Side-chain changes in a minibinder against a Peronospora PA14 domain-containing protein

The target is a PA14 domain-containing protein from Peronospora, possibly just one domain of it: MDPIQFLENVKNFTVEKSFSTWLKKEGYANLRAFLDDESRYQVPQGVDFKNGWTTNCSSAQPIPKNGVFRVSGYLHDGMCTVYIDNKLVSSADNCHDAFPNGAHCIDYSSCNGTCVLSWYWLAERFLKRKYSWQVYKARVHLTTGGKPVDKPTCTPIGASPQ

The starting binder has 77 residues: ERVYRLRQIIHLGDDGPFLLAAQAADGDVKNVPADAPDPDELFALDLERAEVRLRPDKAIVTAADGRSVELRILSVQ

Predicted starting complex, target first:
């Protein structure tokens, strides 16, 4: 995979084991704030900084009945978050461990008509005695089909309640 | 027929669509909504070196070991 690279220092981050602790030290409110800070990144050809490998697709997809969102790529340690629009609906400090099959249980009930699922993952690779961070993003446009969204039938892991 | 590198798979539920992010050699990226009969078979492929062939109604994902999974492309829009 050719991730969005951390522009400033891809291969030299750093001894901090708790990425959430590091984020607070650096003054970012959360992972999304860090990963959306364009000044930090070098973007590969064909990748949109906002969308990662997903494109700005105009088609909204139906919300899954069981609430599962499954994503490829959790091959390394690292923090991830999932949002419905601006509501945090899933997160873990280490998504390699928390989501071994890449499957998140998402509460989509904040979606009214249409909404956007935003996925953020910072992959930690240990190379040459240092961490090298790689950034992954996805955005998925969703539709309720004009009906209220029920709570998911799956079991959430690590979701922030609202 | 163009050959793409598979970059990302997203699956929306047990019976919902896949979104395949595929990149051509010139850097062009397409996102393809598709159905697969067995989600676990697709996720079990070694995606790092997987290729995607796109036809009007189907996507054929082939791993480096020759295993392949055929998906039905869903209408865009």
């Amino acid at each position: 995979m050719d991730p969005i690279q951390f522009l400033e220092n891809v291969k030299n981050f750093t001894v901090e084991k708790s990425f959430s602790t590091w984020l607070k030290k650096e003054g970012y409110a959360n992972l999304r704030a860090f990963l959306d800070d364009e000044s930090r990144y070098q973007v590969p050809q064909g990748v949109d900084f906002k969308n990662g490998w997903t494109t700005n697709c105009s088609s909204a997809q139906p919300i899954p009945k069981n609430g599962v969102f499954r994503v490829s790529g959790y091959l390394h340690d690292g923090m991830c978050t999932v949002y419905i629009d601006n509501k945090l609906v899933s997160s873990a400090d280490n998504c390699h461990d928390a989501f071994p099959n890449g499957a998140h249980c998402i509460d989509y009930s904040s979606c009214n008509g249409t909404c956007v699922l935003s996925w953020y993952w910072l992959a930690e690779r240990f190379l040459k005695r240092k961490y090298s961070w790689q950034v992954y993003k996805a955005r998925v446009h969703l539709t309720t089909g004009g009906k209220p969204v029920d709570k998911p039938t799956c079991t959430p892991i690590g979701a922030s309640p609202q | 027929e163009r050959v793409y590198r598979l970059r990302q798979i997203i699956h929306l539920g047990d019976d919902g669509p896949f979104l395949l992010a595929a990149q051509a050699a010139d850097g062009d990226v397409k996102n393809v909504p598709a159905d697969a009969p067995d989600p676990d078979e697709l996720f079990a492929l070694d995606l790092e070196r997987a290729e995607v062939r796109l036809r009007p109604d189907k996507a054929i994902v082939t791993a480096a070991d020759g295993r392949s999974v055929e998906l039905r492309i869903l209408s865009v829009q």

The site includes a target strand running from Val68 to Val71, nearby Trp119 and Val140, and loops bearing Trp53, Gln61 and Ser72. The binder's first strand pairs with this stretch through backbone hydrogen bonds to target Val68, Arg70 and Ser72. No binder here has been made or tested; all structures and binding effects are predicted.

The first trial is D15E/Q23M. Binder Asp15 grazes target Lys65, while binder Gln23 lies against target Trp53 and hydrogen-bonds to the Gln45 backbone. How does the pair affect recognition? Predicted recognition suffers greatly, with no reliable bound arrangement. Methionine cannot replace glutamine's amide hydrogen bond, which may matter, but the two changes cannot be separated.

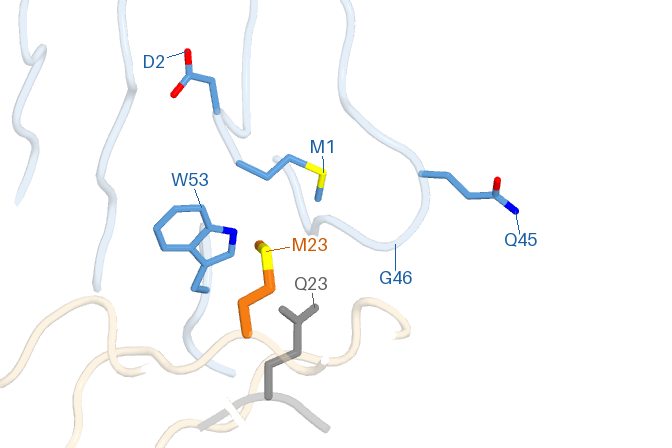
Q23M near target Gln45, Gly46 and Trp53, with the old side chain gray, the new one orange and target residues blue. Throughout, dashed lines are the polar contacts of just the one model drawn; the text follows the consensus of the predictions, so the two can differ.

Binder Leu19, in the second strand, touches target Gln61 and Val140. Does L19R make a weaker binder? Yes, a much weaker one by prediction, and its position on the target becomes uncertain. A long, charged side chain probably fits poorly beside the nonpolar valine.

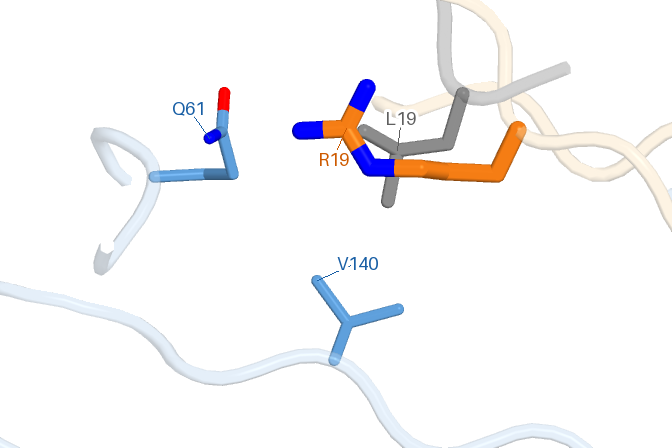
L19R beside target Gln61 and Val140.

Binder Ile10, in the first strand, rests against target Phe69 and Val140, and loop residue Leu47 brushes target Ser72. Should I10R/L47M be a priority for making? No, predicted binding falls steeply, and no dependable complex emerges. Burying arginine's charge against a hydrophobic patch is the likelier problem, though neither change is tried alone.

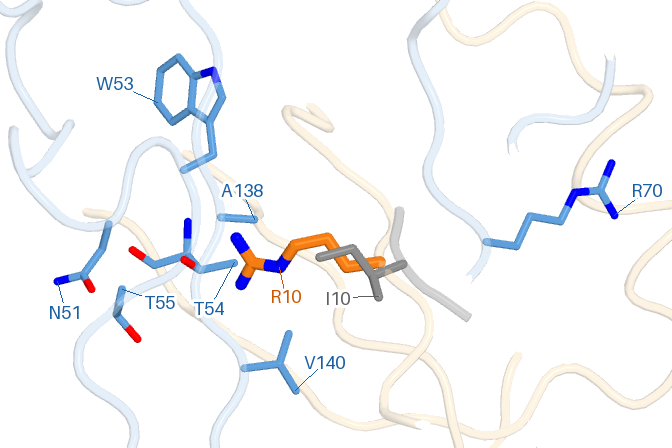
I10R, laid onto the earlier design's pose, near target Trp53, Arg70, Ala138 and Val140.

Binder Leu12 sits against target Gln61, Pro64 and Val140. Relative to the running best, still the starting design, is L12A tighter or looser? Much looser, as modelled. Alanine only skims the surrounding surface, binder Ile10 loses target Val140, and binder Gly13 loses its backbone hydrogen bond to target Val68. A methyl group seems too small to fill this space and steady the strand.

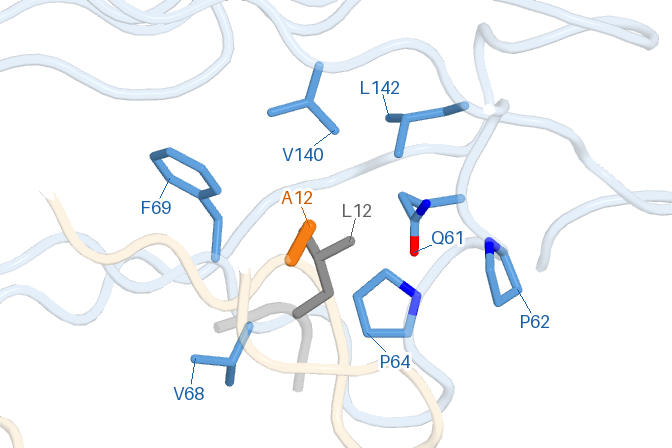
L12A among target Gln61, Pro64, Val68, Phe69 and Val140.

Binder Ala63, in the fifth strand, has no lasting contact with the target. Would A63T give a stronger or weaker binder? Stronger, by prediction, and it becomes the running best. Threonine also stays off the target, so contacts do not explain the gain. Its branched side chain suits strands and may stabilize the fold.

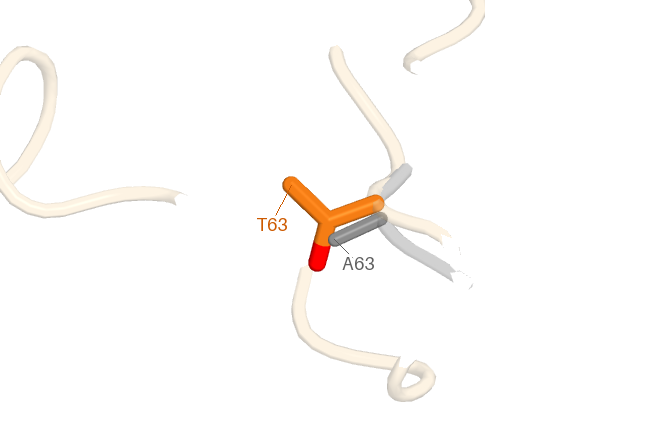
A63T, with no target residue close enough to draw.

With Thr63 in place, binder Leu19 touches target Val140. Does L19R cost anything here? Yes, much of the predicted binding is lost, and the binder finds no convincing placement. Thr63 apparently does nothing to accommodate the arginine.

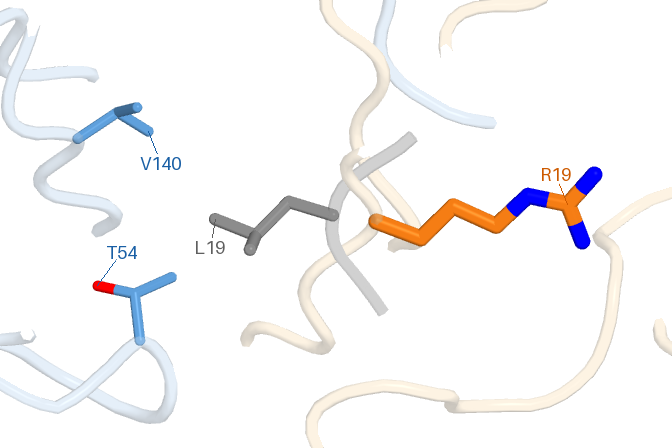
L19R near target Thr54 and Val140.

Neither binder Phe18, in the second strand, nor Glu48, in a loop, keeps contact with the target. What does F18L/E48D do to recognition? Predicted recognition improves, and both changes join Thr63 in the running best. Neither new residue engages the target, so the contacts offer no explanation, and the credit cannot be divided.

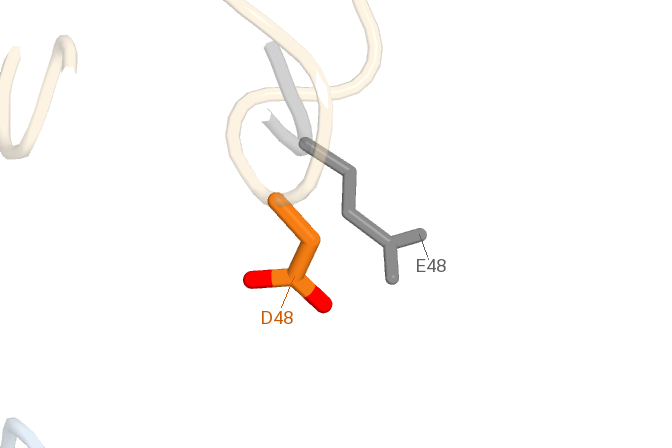
E48D, with no target residue within drawing range.

In this design, binder Leu19 meets target Gln61 and Val140. Does L19R weaken it? Yes, predicted binding is far weaker, with no trustworthy docked structure. The same result in three backgrounds suggests a local mismatch between arginine and this partly nonpolar spot.

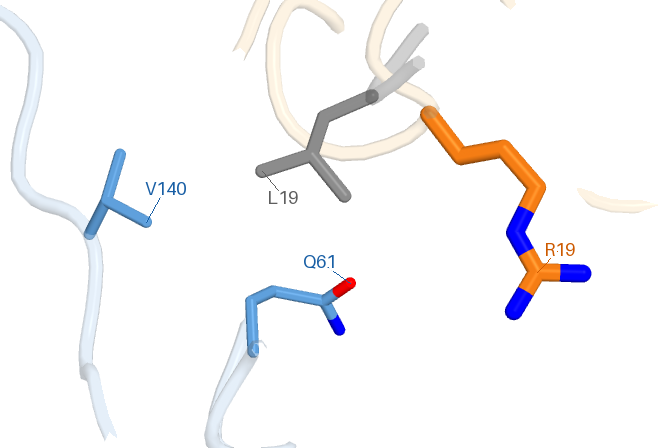
L19R with target Gln61 and Val140.

Binder Ile10 contacts target Phe69 and Val140, and binder Leu12 contacts target Gln61 and Val140. Does I10L/L12Y deserve priority? No, computed binding drops sharply. Leu10 keeps target Phe69 and trades Val140 for Val71 and Ala138, while Tyr12 adds target Pro64 and Phe69. Binder Gln8, however, loses its hydrogen bonds to target Ser72 and its contact with Trp119. The new side chains may shift the strand, though this trial cannot say which is responsible.

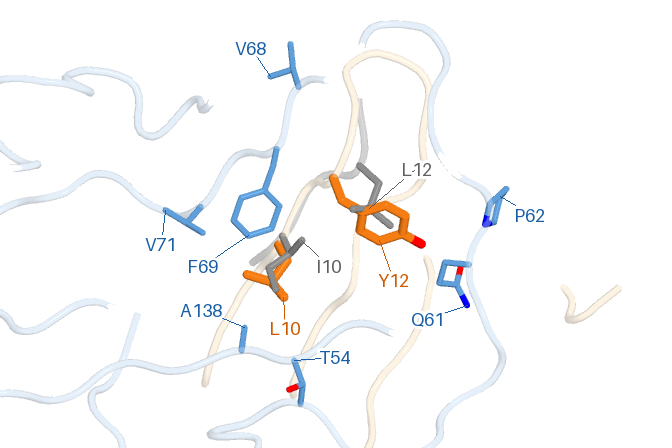
I10L/L12Y near target Gln61, Val68, Phe69, Val71 and Ala138.

Binder Asp35, in the third strand, makes no persistent target contact. Is D35Y tighter or looser than the running best? Neither; predicted affinity is about the same, and the change is not kept. Tyrosine does not engage the target either. Binder Leu19 loses target Gln61 and Val140, hinting that those contacts are dispensable.

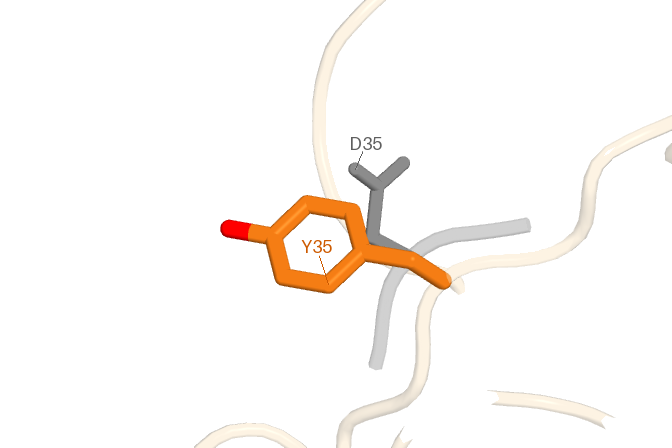
D35Y, with no target residue near enough to show.

Binder Arg7, in the first strand, lies against target Trp53. Would R7F be stronger or weaker? Weaker, according to the prediction. Phenylalanine keeps Trp53 and adds target Met1, but binder Val29 loses its own contact with Trp53. The ring may crowd the tryptophan's surroundings, and it removes a positive charge near target Asp2, a salt-bridge partner in the starting design.

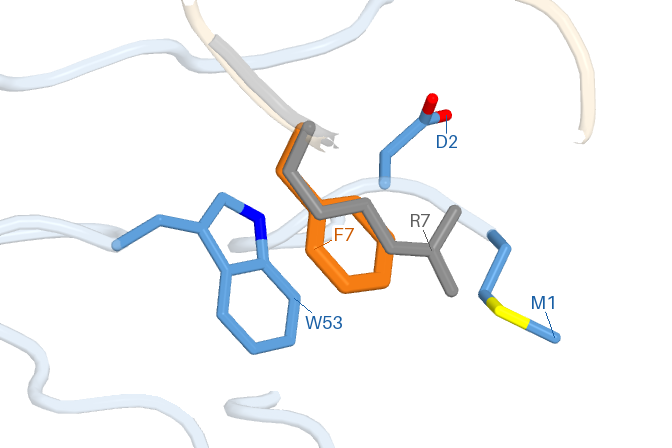
R7F beside target Met1, Asp2 and Trp53.

Binder Gln23 also leans against target Trp53. Does Q23E carry a cost? Yes, predicted binding declines. Glutamate keeps the contact, so the contacts alone do not explain it. A negative charge may be unwelcome beside the aromatic ring, and glutamate, like methionine earlier, lacks the amide that could donate a hydrogen bond to the target Gln45 backbone.

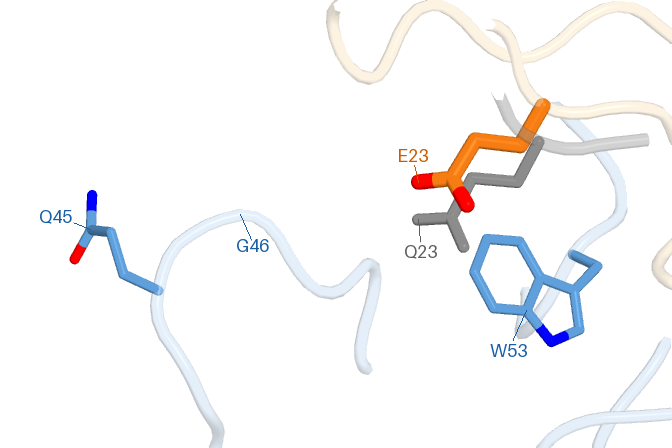
Q23E near target Gln45, Gly46 and Trp53.

Binder Leu12 still touches target Gln61 and Val140. How does L12Y alone affect recognition? It suffers badly in the prediction. Tyrosine hydrogen-bonds to target Gln61 but gives up Val140, and binder Gln8 again loses its bonds to target Ser72. This change could therefore account for the I10L/L12Y result. With alanine also disfavored, the space seems to suit a medium-sized hydrophobic side chain.

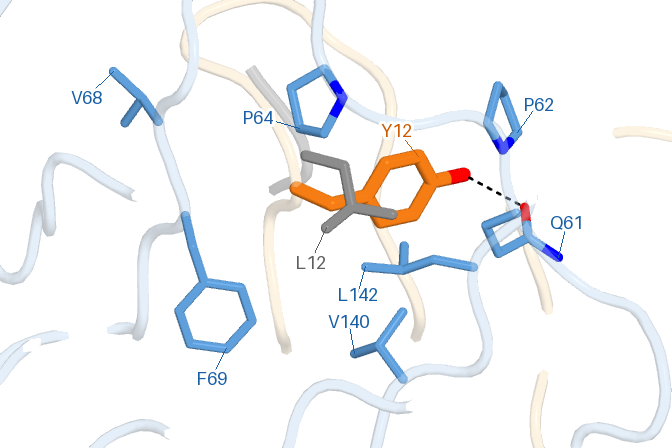
L12Y among target Gln61, Pro64, Val68, Phe69 and Val140.

Binder Gly13, just past the first strand, makes a backbone hydrogen bond to target Val68, and binder Pro33 grazes target Gln61. Does G13I/P33S weaken binding? Yes, it is predicted to be far weaker. Ile13 loses that bond and only brushes the target, Ser33 still grazes Gln61, and binder Gln8 lets go of target Ser72 and Trp119. The loop may need glycine's flexibility, but serine's share is unknown.

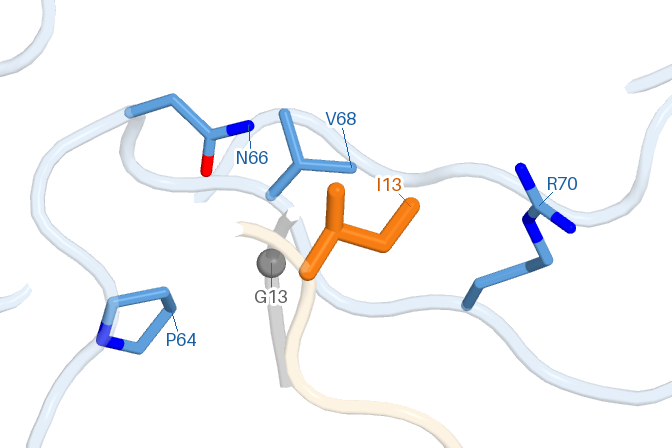
G13I near target Pro64, Asn66, Val68 and Arg70.

Binder Pro33, in the third strand, has only that glancing contact with target Gln61. Should P33F be prioritized? Yes, predicted binding rises, and Phe33 enters the running best. The ring lies against target Ser58 and Gln61, while binder Gln77 gains contact with target Ser58 and hydrogen bonds to Ser59. Binder Leu19 gives up target Gln61 and Val140. The broad ring probably covers loop surface that proline could not reach.

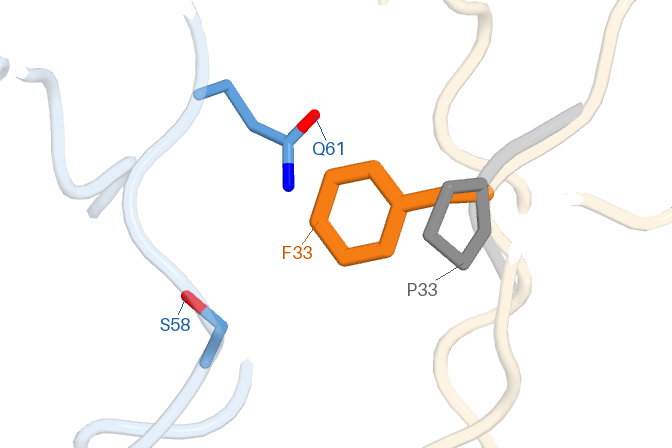
P33F beside target Ser58 and Gln61.

Binder Phe43, in the first helix, covers target Arg70, Val71 and Ser72. Is F43K tighter or looser than the running best? Looser, as computed. Lysine holds no steady contact, and binder Gln8 loses target Ser72 and Trp119, although binder His11 gains a hydrogen bond to target Arg70. Lysine lacks the ring's flat surface and may be repelled by that arginine.

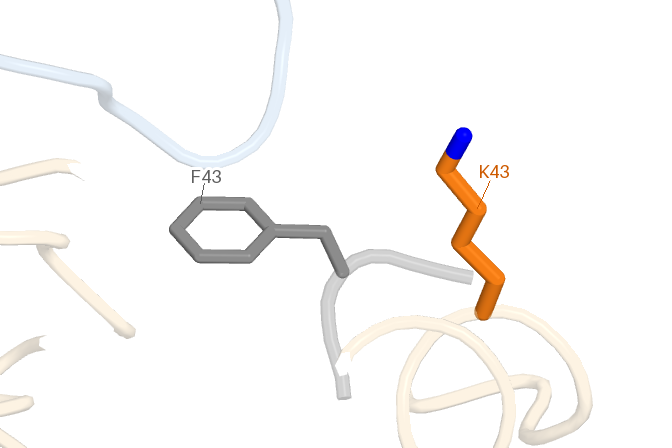
F43K, with the old binder laid onto the new pose and no target residue close enough to draw.

Binder His11 pairs with target Arg70 through the backbone. Would H11N make a stronger or weaker binder? A weaker one is predicted. The pairing survives, but binder Gln8 and Ile9 lose hydrogen bonding to target Ser72, and binder Gln77 loses its bond to the target Ser59 backbone. Asparagine is less suited to strands and may loosen this one.

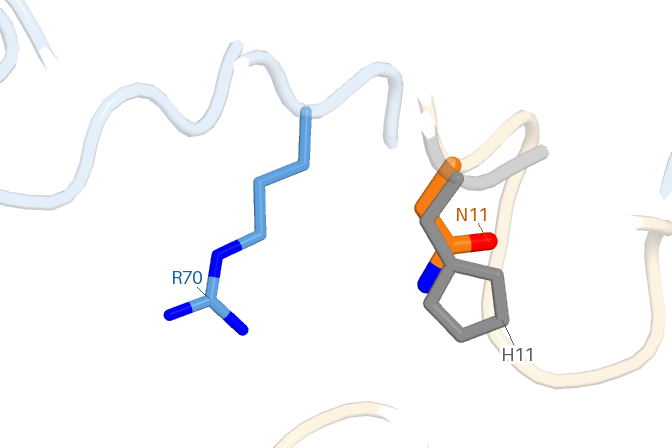
H11N next to target Arg70.

Binder Gln8 hydrogen-bonds to target Ser72 and touches Trp119, while binder Phe33 covers target Ser58 and Gln61. Does Q8N/F33H cost any binding? Yes, the predicted loss is large. Asn8 contacts target Trp53 in place of its former partners, and His33 hydrogen-bonds to target Gln61 but leaves Ser58. Both side chains may have too little reach, though neither is tested separately.

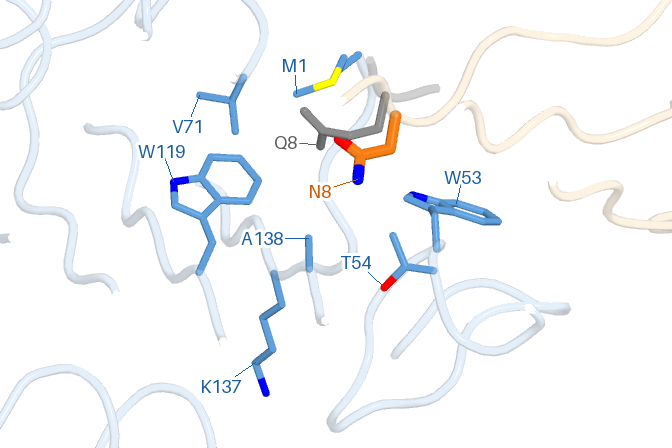
Q8N near target Trp53, Val71, Trp119 and Ala138.

Binder Phe43 remains against target Arg70, Val71 and Ser72. What does F43Y do to recognition? Predicted recognition suffers. Tyrosine touches and hydrogen-bonds to target Arg70 but leaves Val71 and Ser72, and binder Gln8 and Ile9 lose hydrogen bonds to that serine. As with lysine, a polar tip seems to draw the side chain away from the surface phenylalanine covers.

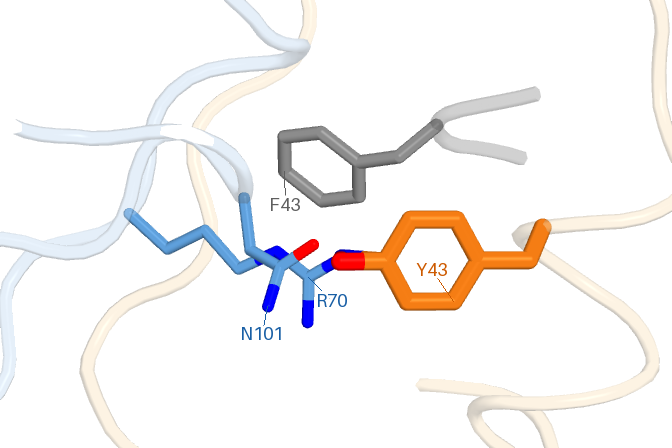
F43Y, with the old binder laid onto the new pose, near target Arg70 and Asn101.

The best design overall carries F18L/P33F/E48D/A63T. It is predicted to bind far better than the start, with a confidently modelled interface: ERVYRLRQIIHLGDDGPLLLAAQAADGDVKNVFADAPDPDELFALDLDRAEVRLRPDKAIVTTADGRSVELRILSVQ

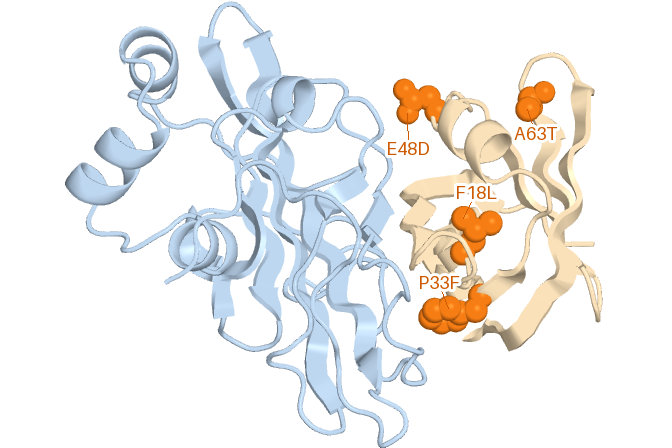
The final complex, with the target pale blue, the binder pale orange and side chains that differ from the start as orange spheres.

The predictions favor a binder whose first strand stays paired with target Val68, Arg70 and Ser72. Along it, they favor Gln8 reaching target Ser72 and Trp119, a hydrophobic Ile10 against target Phe69, His11 over asparagine, and a medium-sized Leu12 against target Gln61 and Val140. Glycine at 13 is the cautious choice, although it and positions 8 and 10 are changed only in pairs.

Around that strand, the predictions favor phenylalanine at binder position 33 against target Ser58 and Gln61, and at 43 across target Arg70 to Ser72. Binder Arg7 and neutral Gln23 suit target Trp53. The modelled salt bridge from binder Asp40 to target Arg70 and the hydrogen bonds from binder Asn31 to the target's Trp53 loop persist but are never probed. Away from the interface, Thr63 and the Leu18/Asp48 pair are favored for reasons the contacts do not reveal.

The predictions argue against arginine at binder position 19 and probably 10, alanine or tyrosine at 12, phenylalanine at 7, glutamate at 23, and lysine or tyrosine at 43. They also caution against gaining a local contact at the expense of the hydrogen bonds to target Ser72, whose loss accompanies many of the weaker designs.